# Nanobody recognition of a Nocardia DUF7668 domain-containing protein

The target is a DUF7668 domain-containing protein from Nocardia: MKSNMPGYGQFPVKDELQRPVAGVWRPVLQSVVRALACGDYQLIGEIDSVEPISDTVAAHIRGNIDSYGATLVELPDQTWETSCTMWRGGQSWLALVDLWTAEEGRSDLCLEVDICETDVGFRFEIHMVYTP

The starting nanobody is: QVQLVESGGGLVRTGGSLRLSCAASGSIFVGNNIKWYRQAPGLQREWIATIASNDIIFYASSVEGRFTGSRENEETVYLYLNNLEPEDTAVYYCEVLLLRQRPLYWGQGTQVTVSS

A model of the two together, with the target as the first chain:
């Protein structure tokens, strides 16, 4: 086989609907959350295509996770059933990635990521972790 | 349907100041974070500031110390642009994510042009 590729859903869509997180973005987002779960809020380990997180933003992310009081874990596949993306026009999207904790499974914590398309792929900028 | 309207842009000389406004119908700023972005021709949209619902404000390094955000009331926020430079020339947008149902709103933008 097999020429039956799952075509849609792998790449981002440019429309005004809420969409699932594009498949091509998922490995990078998994790497980001793995770093946060290990306490690397500044992404010192560097992740390709991801902008460094400034000291100020990292402090807010750490504070929000600490005050939430649960233990982040790596993203399970189930997160892609609820996480979403919204196109902003041009080459820019907002991704909202639902975070998971050891104590709860799916938590109220959400990772907010700006994603833009470049000539060679995508660039990711981490903005915040929040609760609704 | 909720609408966001940015205003206050214009032409200003290097070193000048402007106050941008973002007005919304309804109280959508309450309990939600408001972000300011800008986009210059040929460049990608750039985040510049977030006004959090708890009044903590944080800024991109390119504007920190020069730009100040504030919340006027439940329907209006401001972005004060000081010590403007030609590199600040862009269309400025405000954006709100409603956290429960996750609709994202942004306006048409307001043009800021900084001349030498």

All structures and outcomes below are computed predictions, untested by experiment.

## CDR3 and the target's strands

Round 1 combines I56L+L99I+R102V. Binder I56 rests against target H60, and L99 against target Y130 and P132. Binder R102 forms a salt bridge with target D98, hydrogen bonds with Q18 and T82, and packing contacts with C84 and L96. The combination is predicted to be very harmful. No reliable placement of the binder emerges, so contacts cannot explain the loss.

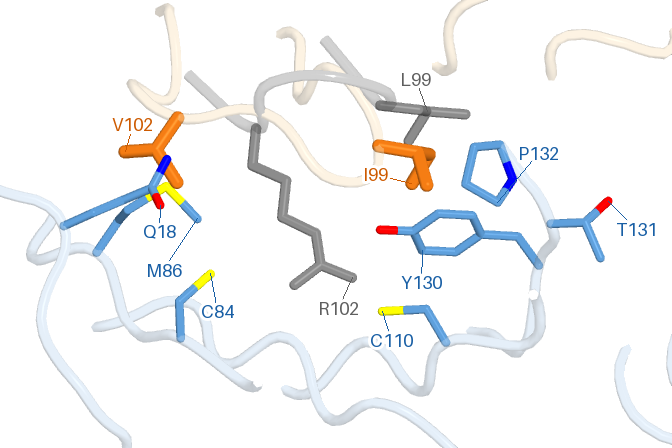
R102V and L99I are overlaid on the parent's pose near target Q18, C84, Y130 and P132, with old side chains gray, new ones orange and target residues blue. Here and below, any dashes link polar atoms that lie close in one sampled model; the description keeps to bonds found in a majority of the models.

Round 2 applies T50Q+I56L+R102L to the starting design, revisiting two positions and adding T50, which grazes target M128. This too is predicted to be very harmful, and the pose is uncertain. Both rounds share I56L and a hydrophobic replacement for R102, but neither mutation is isolated.

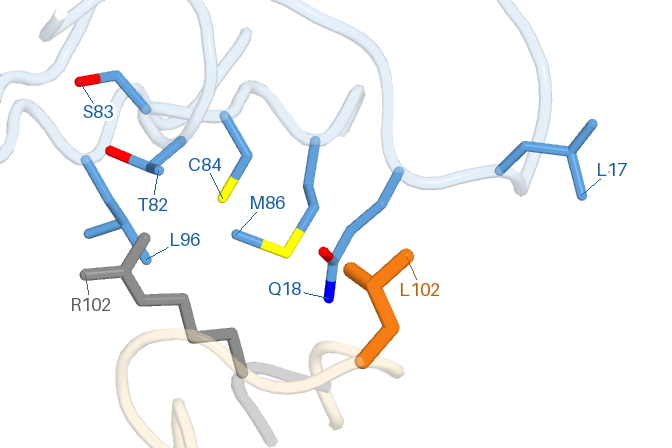
R102L is overlaid on the parent's pose near target Q18, T82, C84 and L96.

In round 3, L99Y+Q101Y replaces the leucine beside target Y130 and P132 and a glutamine whose backbone bonds to target Q18. The predicted effect is severely harmful, again without a dependable pose. Two aromatic rings may be more than this loop can accommodate.

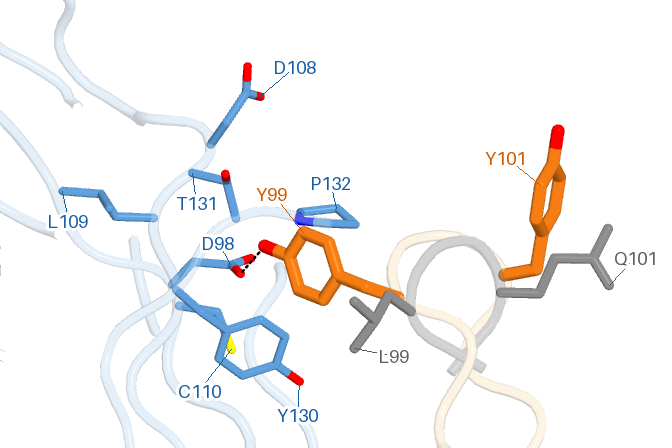
L99Y and Q101Y appear with target D98, C110, Y130 and P132.

## CDR2, the H60 helix and the target's C-terminus

Round 4 tests N54D+Q101N. Binder N54 has no persistent partner, while Q101 makes its backbone bond to target Q18. The pair is predicted to be very helpful and becomes the parent. Binder D54 now hydrogen-bonds to target H60, N101 keeps the backbone bond, and N33 gains a bond to target E112. A carboxylate is a good acceptor for histidine, which may explain the gain, although Q101N could contribute.

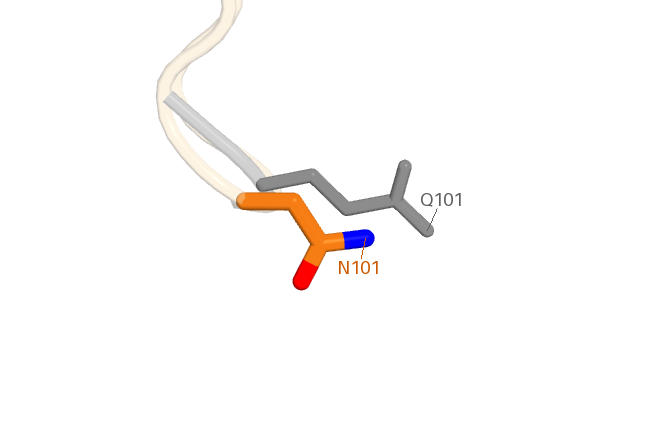
Q101N is shown with no target residue near enough to draw.

Round 5 introduces V30I+S53R+N101S. Of the old residues, only N101 has a steady partner, target Q18. The set is predicted to be harmless but brings no gain, so the parent stays. Binder R53 bonds to the backbone of target T131, while I30 remains free, S101 only brushes target Q18, and N33 loses its bond to target E112. These changes may cancel.

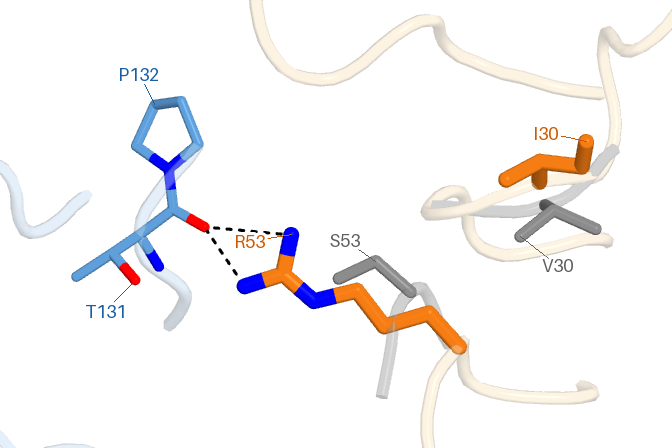
S53R and V30I are shown with target T131 and P132.

Round 6 makes A52L+S53R+F58L. Binder A52 lightly touches target H60 and M128, S53 is free, and F58 lies against target T56, V57 and H60. The result is predicted to be harmful. Binder L52 presses on target H60 and M128 and R53 reaches T131, but L58 retains only H60. Binder D54 loses its hydrogen bond and N33 its contacts, suggesting that the larger residue at 52 displaces its neighbours.

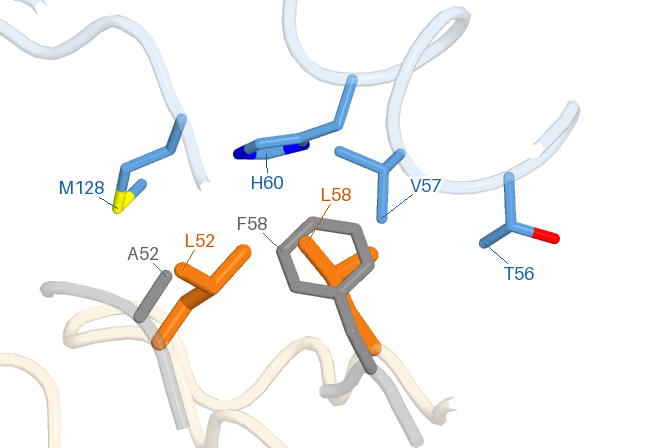
F58L and A52L appear beside target T56, V57, H60 and M128.

In round 7, I56V+F58Y+L104G alters two residues on the target's H60 helix and a leucine covering target M86 and L94. It is predicted to be strongly harmful. No trustworthy pose is available, though removing the leucine plausibly sacrifices hydrophobic burial.

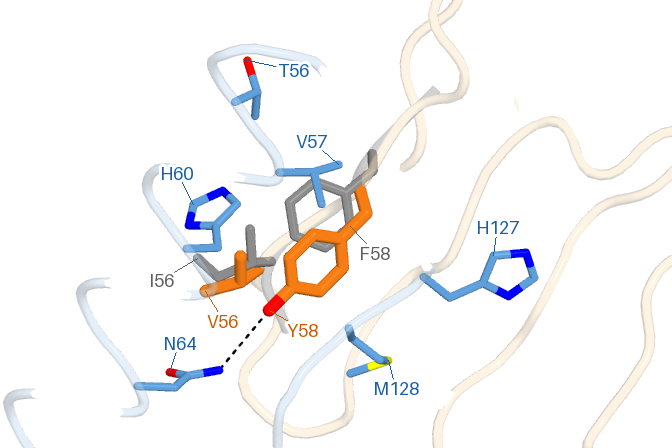
F58Y and I56V are shown with target T56, V57, H60 and N64.

Round 8 takes A52L+S53R alone, changing the alanine near target H60 and M128 and the free serine. The pair is predicted to be very harmful. Both new residues make their round 6 contacts, while binder N33 again loses its partners and K35 leaves target H127. Since S53R was tolerated in round 5, crowding by L52 is the likelier cause. Round 6 differs only by F58L, which apparently softens the damage.

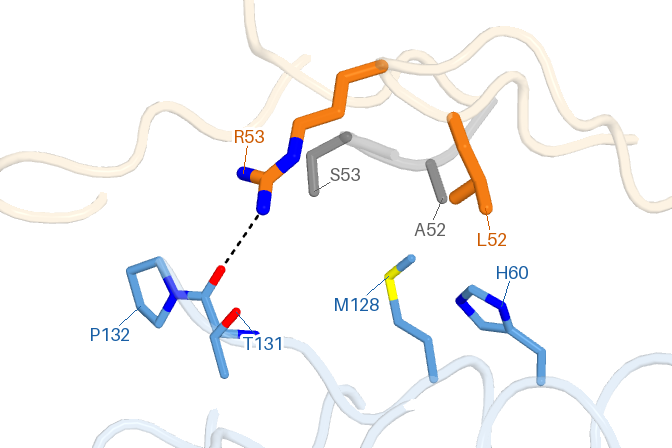
A52L and S53R appear with target H60, M128, T131 and P132.

## CDR2 and CDR3 together

Round 9 combines S53R+I57V+R102G. Binder S53 and I57 lack steady contacts, whereas R102 engages target Q18, T82, L96 and D98 and lies near the positive target R106. Predicted to be helpful, this variant becomes the parent. Binder R53 lies against target Y130 and bonds to the T131 backbone, and V57 stays free. Binder G102 keeps the backbone bond to target Q18, and R100 takes over the bond to target T82. These contacts and reduced charge repulsion may offset the lost salt bridge.

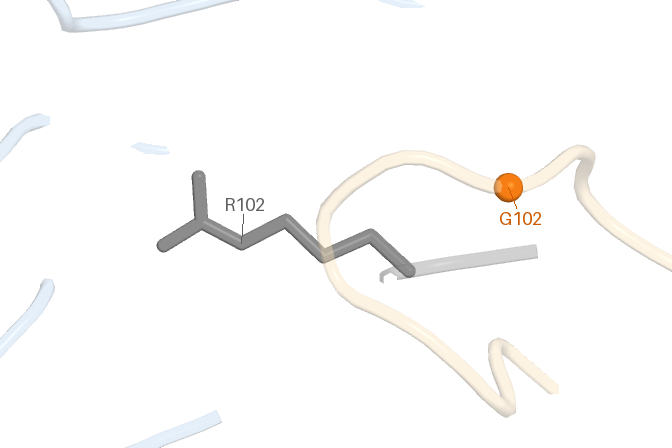
R102G is shown with the old binder overlaid on the new pose and no target residue near enough to draw.

Round 10 tries A52L+F58L+G102R, where A52 grazes target H60, F58 covers the same helix and G102 bonds to target Q18. The predicted effect is very harmful. Binder R102 recovers the salt bridge to target D98, but L58 touches only target H60, and K35 loses its bonds to target D114 and H127. Binder L52 again meets target M128 as N33 leaves it, consistent with crowding.

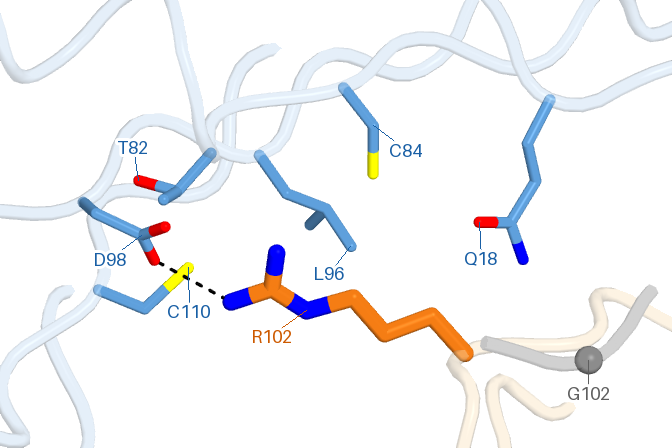
G102R is shown among target Q18, T82, L96 and D98.

In round 11, N101S+G102R changes two residues beside target Q18, the first in faint contact and the second bonded through its backbone. This is predicted to be harmful. Although R102 pairs with target D98, binder R53 and D54 lose their packing against target Y130 and H60, respectively. Gains in CDR3 may come at the expense of CDR2.

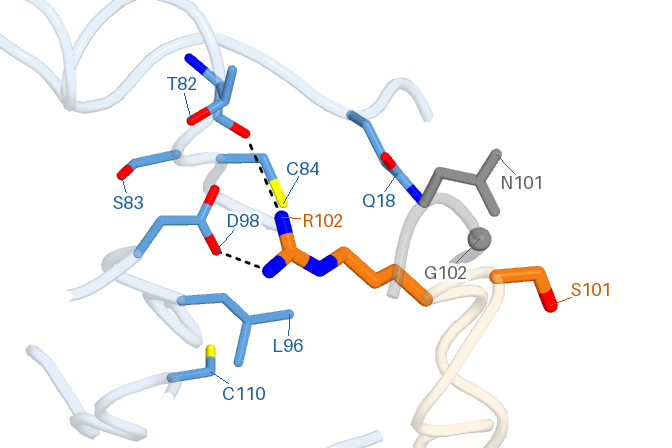
G102R and N101S appear near target Q18, C84, L96 and D98, with the old binder overlaid on the new pose.

Round 12 makes F58L+G102R+P103V. Binder F58 covers target T56, V57 and H60, G102 bonds to target Q18, and P103 has no lasting contact. The set is predicted to be helpful and becomes the parent. Binder L58 keeps the helix contacts, R102 regains target T82, C84, L96 and D98, and R53 adds a bond to the target T131 side chain. V103 has no steady partner, but given rounds 10 and 11, removing the rigid proline may let CDR3 seat its arginine without disturbing CDR2.

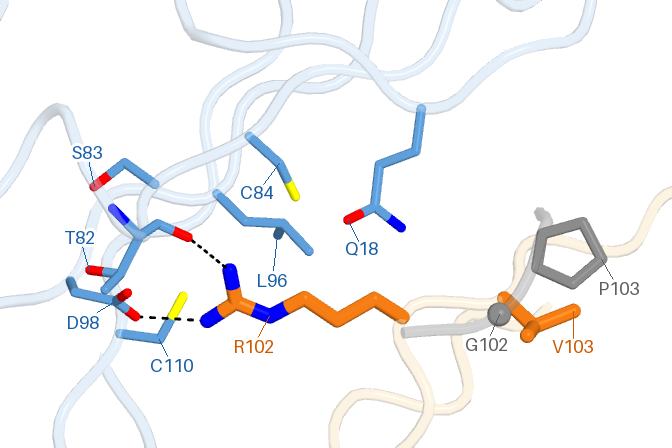
G102R and P103V appear near target T82, C84, L96 and D98, with the old binder overlaid on the new pose.

Round 13 tests R53K+I56E, replacing the arginine on target Y130 and T131 and the isoleucine on target H60. The pair is predicted to be harmless, with no advantage, and is not kept. Binder K53 preserves the bond to the target T131 backbone and E56 still rests on target H60, which probably explains the tolerance.

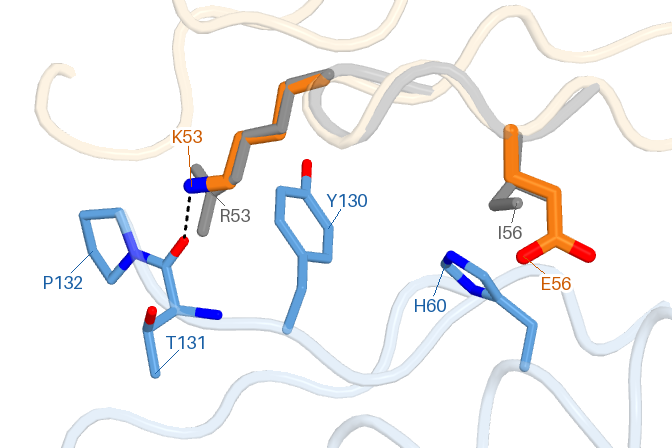
R53K and I56E are shown with target H60, Y130, T131 and P132.

## The hydrophobic surface around target L96 and M128

Round 14 introduces T50F+L99W+R102V. Binder T50 skims target M128, L99 nestles among target L96, C110 and Y130 to P132, and R102 pairs with target D98. The combination is predicted to be very harmful. Binder F50 gains target H127 and M128, but W99 loses target Y130 and T131, and V102 trades its polar bonds for packing against target Q18 and M86. Added hydrophobicity seems a poor substitute for fit and polar pairing.

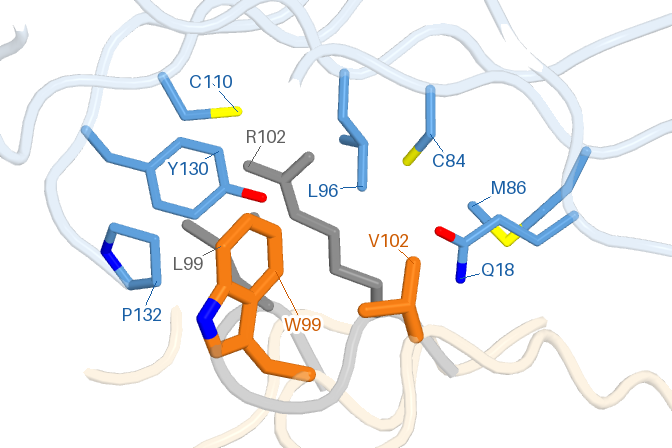
R102V and L99W appear with target Q18, M86, L96, C110 and P132.

In round 15, N33V+I56V+L97I changes residues touching target M128, H60, and L94 with L96, respectively. The predicted effect is harmful. Binder V33 adds target Y130 and V56 holds H60, but I97 loses target L96. Branching closer to the backbone may fit position 97 poorly, though the other mutations could share responsibility.

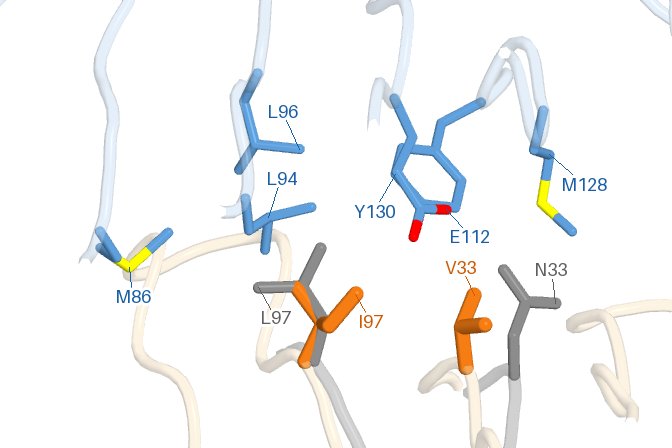
L97I and N33V are shown with target L94, L96, M128 and Y130.

Round 16 applies L58I+L97Q to the leucines on the target's H60 helix and its L94 and L96 patch. It is predicted to be strongly harmful. Binder I58 loses target T56, while Q97 bonds to target Y130 but leaves L94. The new bond probably cannot repay the lost packing and the cost of placing an amide on a nonpolar surface.

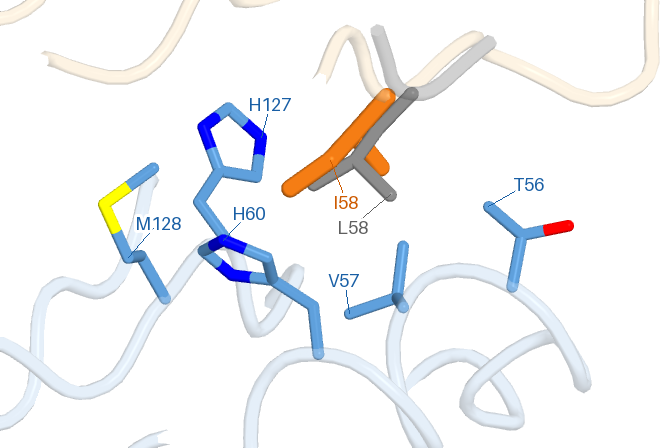
L58I appears beside target T56, V57 and H60.

## What the target asks of a binder

The round 12 design is the best overall. It carries S53R+N54D+I57V+F58L+Q101N+P103V and is predicted to bind far better than the start: QVQLVESGGGLVRTGGSLRLSCAASGSIFVGNNIKWYRQAPGLQREWIATIARDDIVLYASSVEGRFTGSRENEETVYLYLNNLEPEDTAVYYCEVLLLRNRVLYWGQGTQVTVSS

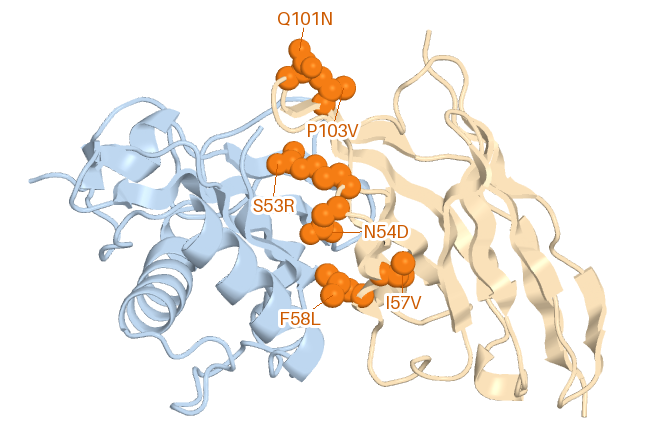
The final complex shows the target in pale blue and the binder in pale orange, with side chains that differ from the start as orange spheres.

The predictions favor leucines at binder positions 97, 99 and 104, covering target L94, L96 and the C-terminal residues. In CDR2, they favor a long basic residue at 53 for target T131, aspartate at 54 for target H60, and leucine or phenylalanine at 58 for the helix. Position 102 accepts arginine facing target D98 when followed by valine, or glycine when followed by proline. Binder K35, Y37 and E95, never mutated, supply a polar network with target E112, D114 and R88.

The predictions disfavor leucine at 52, aromatic residues at 99, isoleucine or glutamine at 97, valine or leucine at 102, and glycine at 104. Because every round combines mutations, these preferences are inferences, and a new contact appears worthwhile mainly when the rest of the interface stays seated.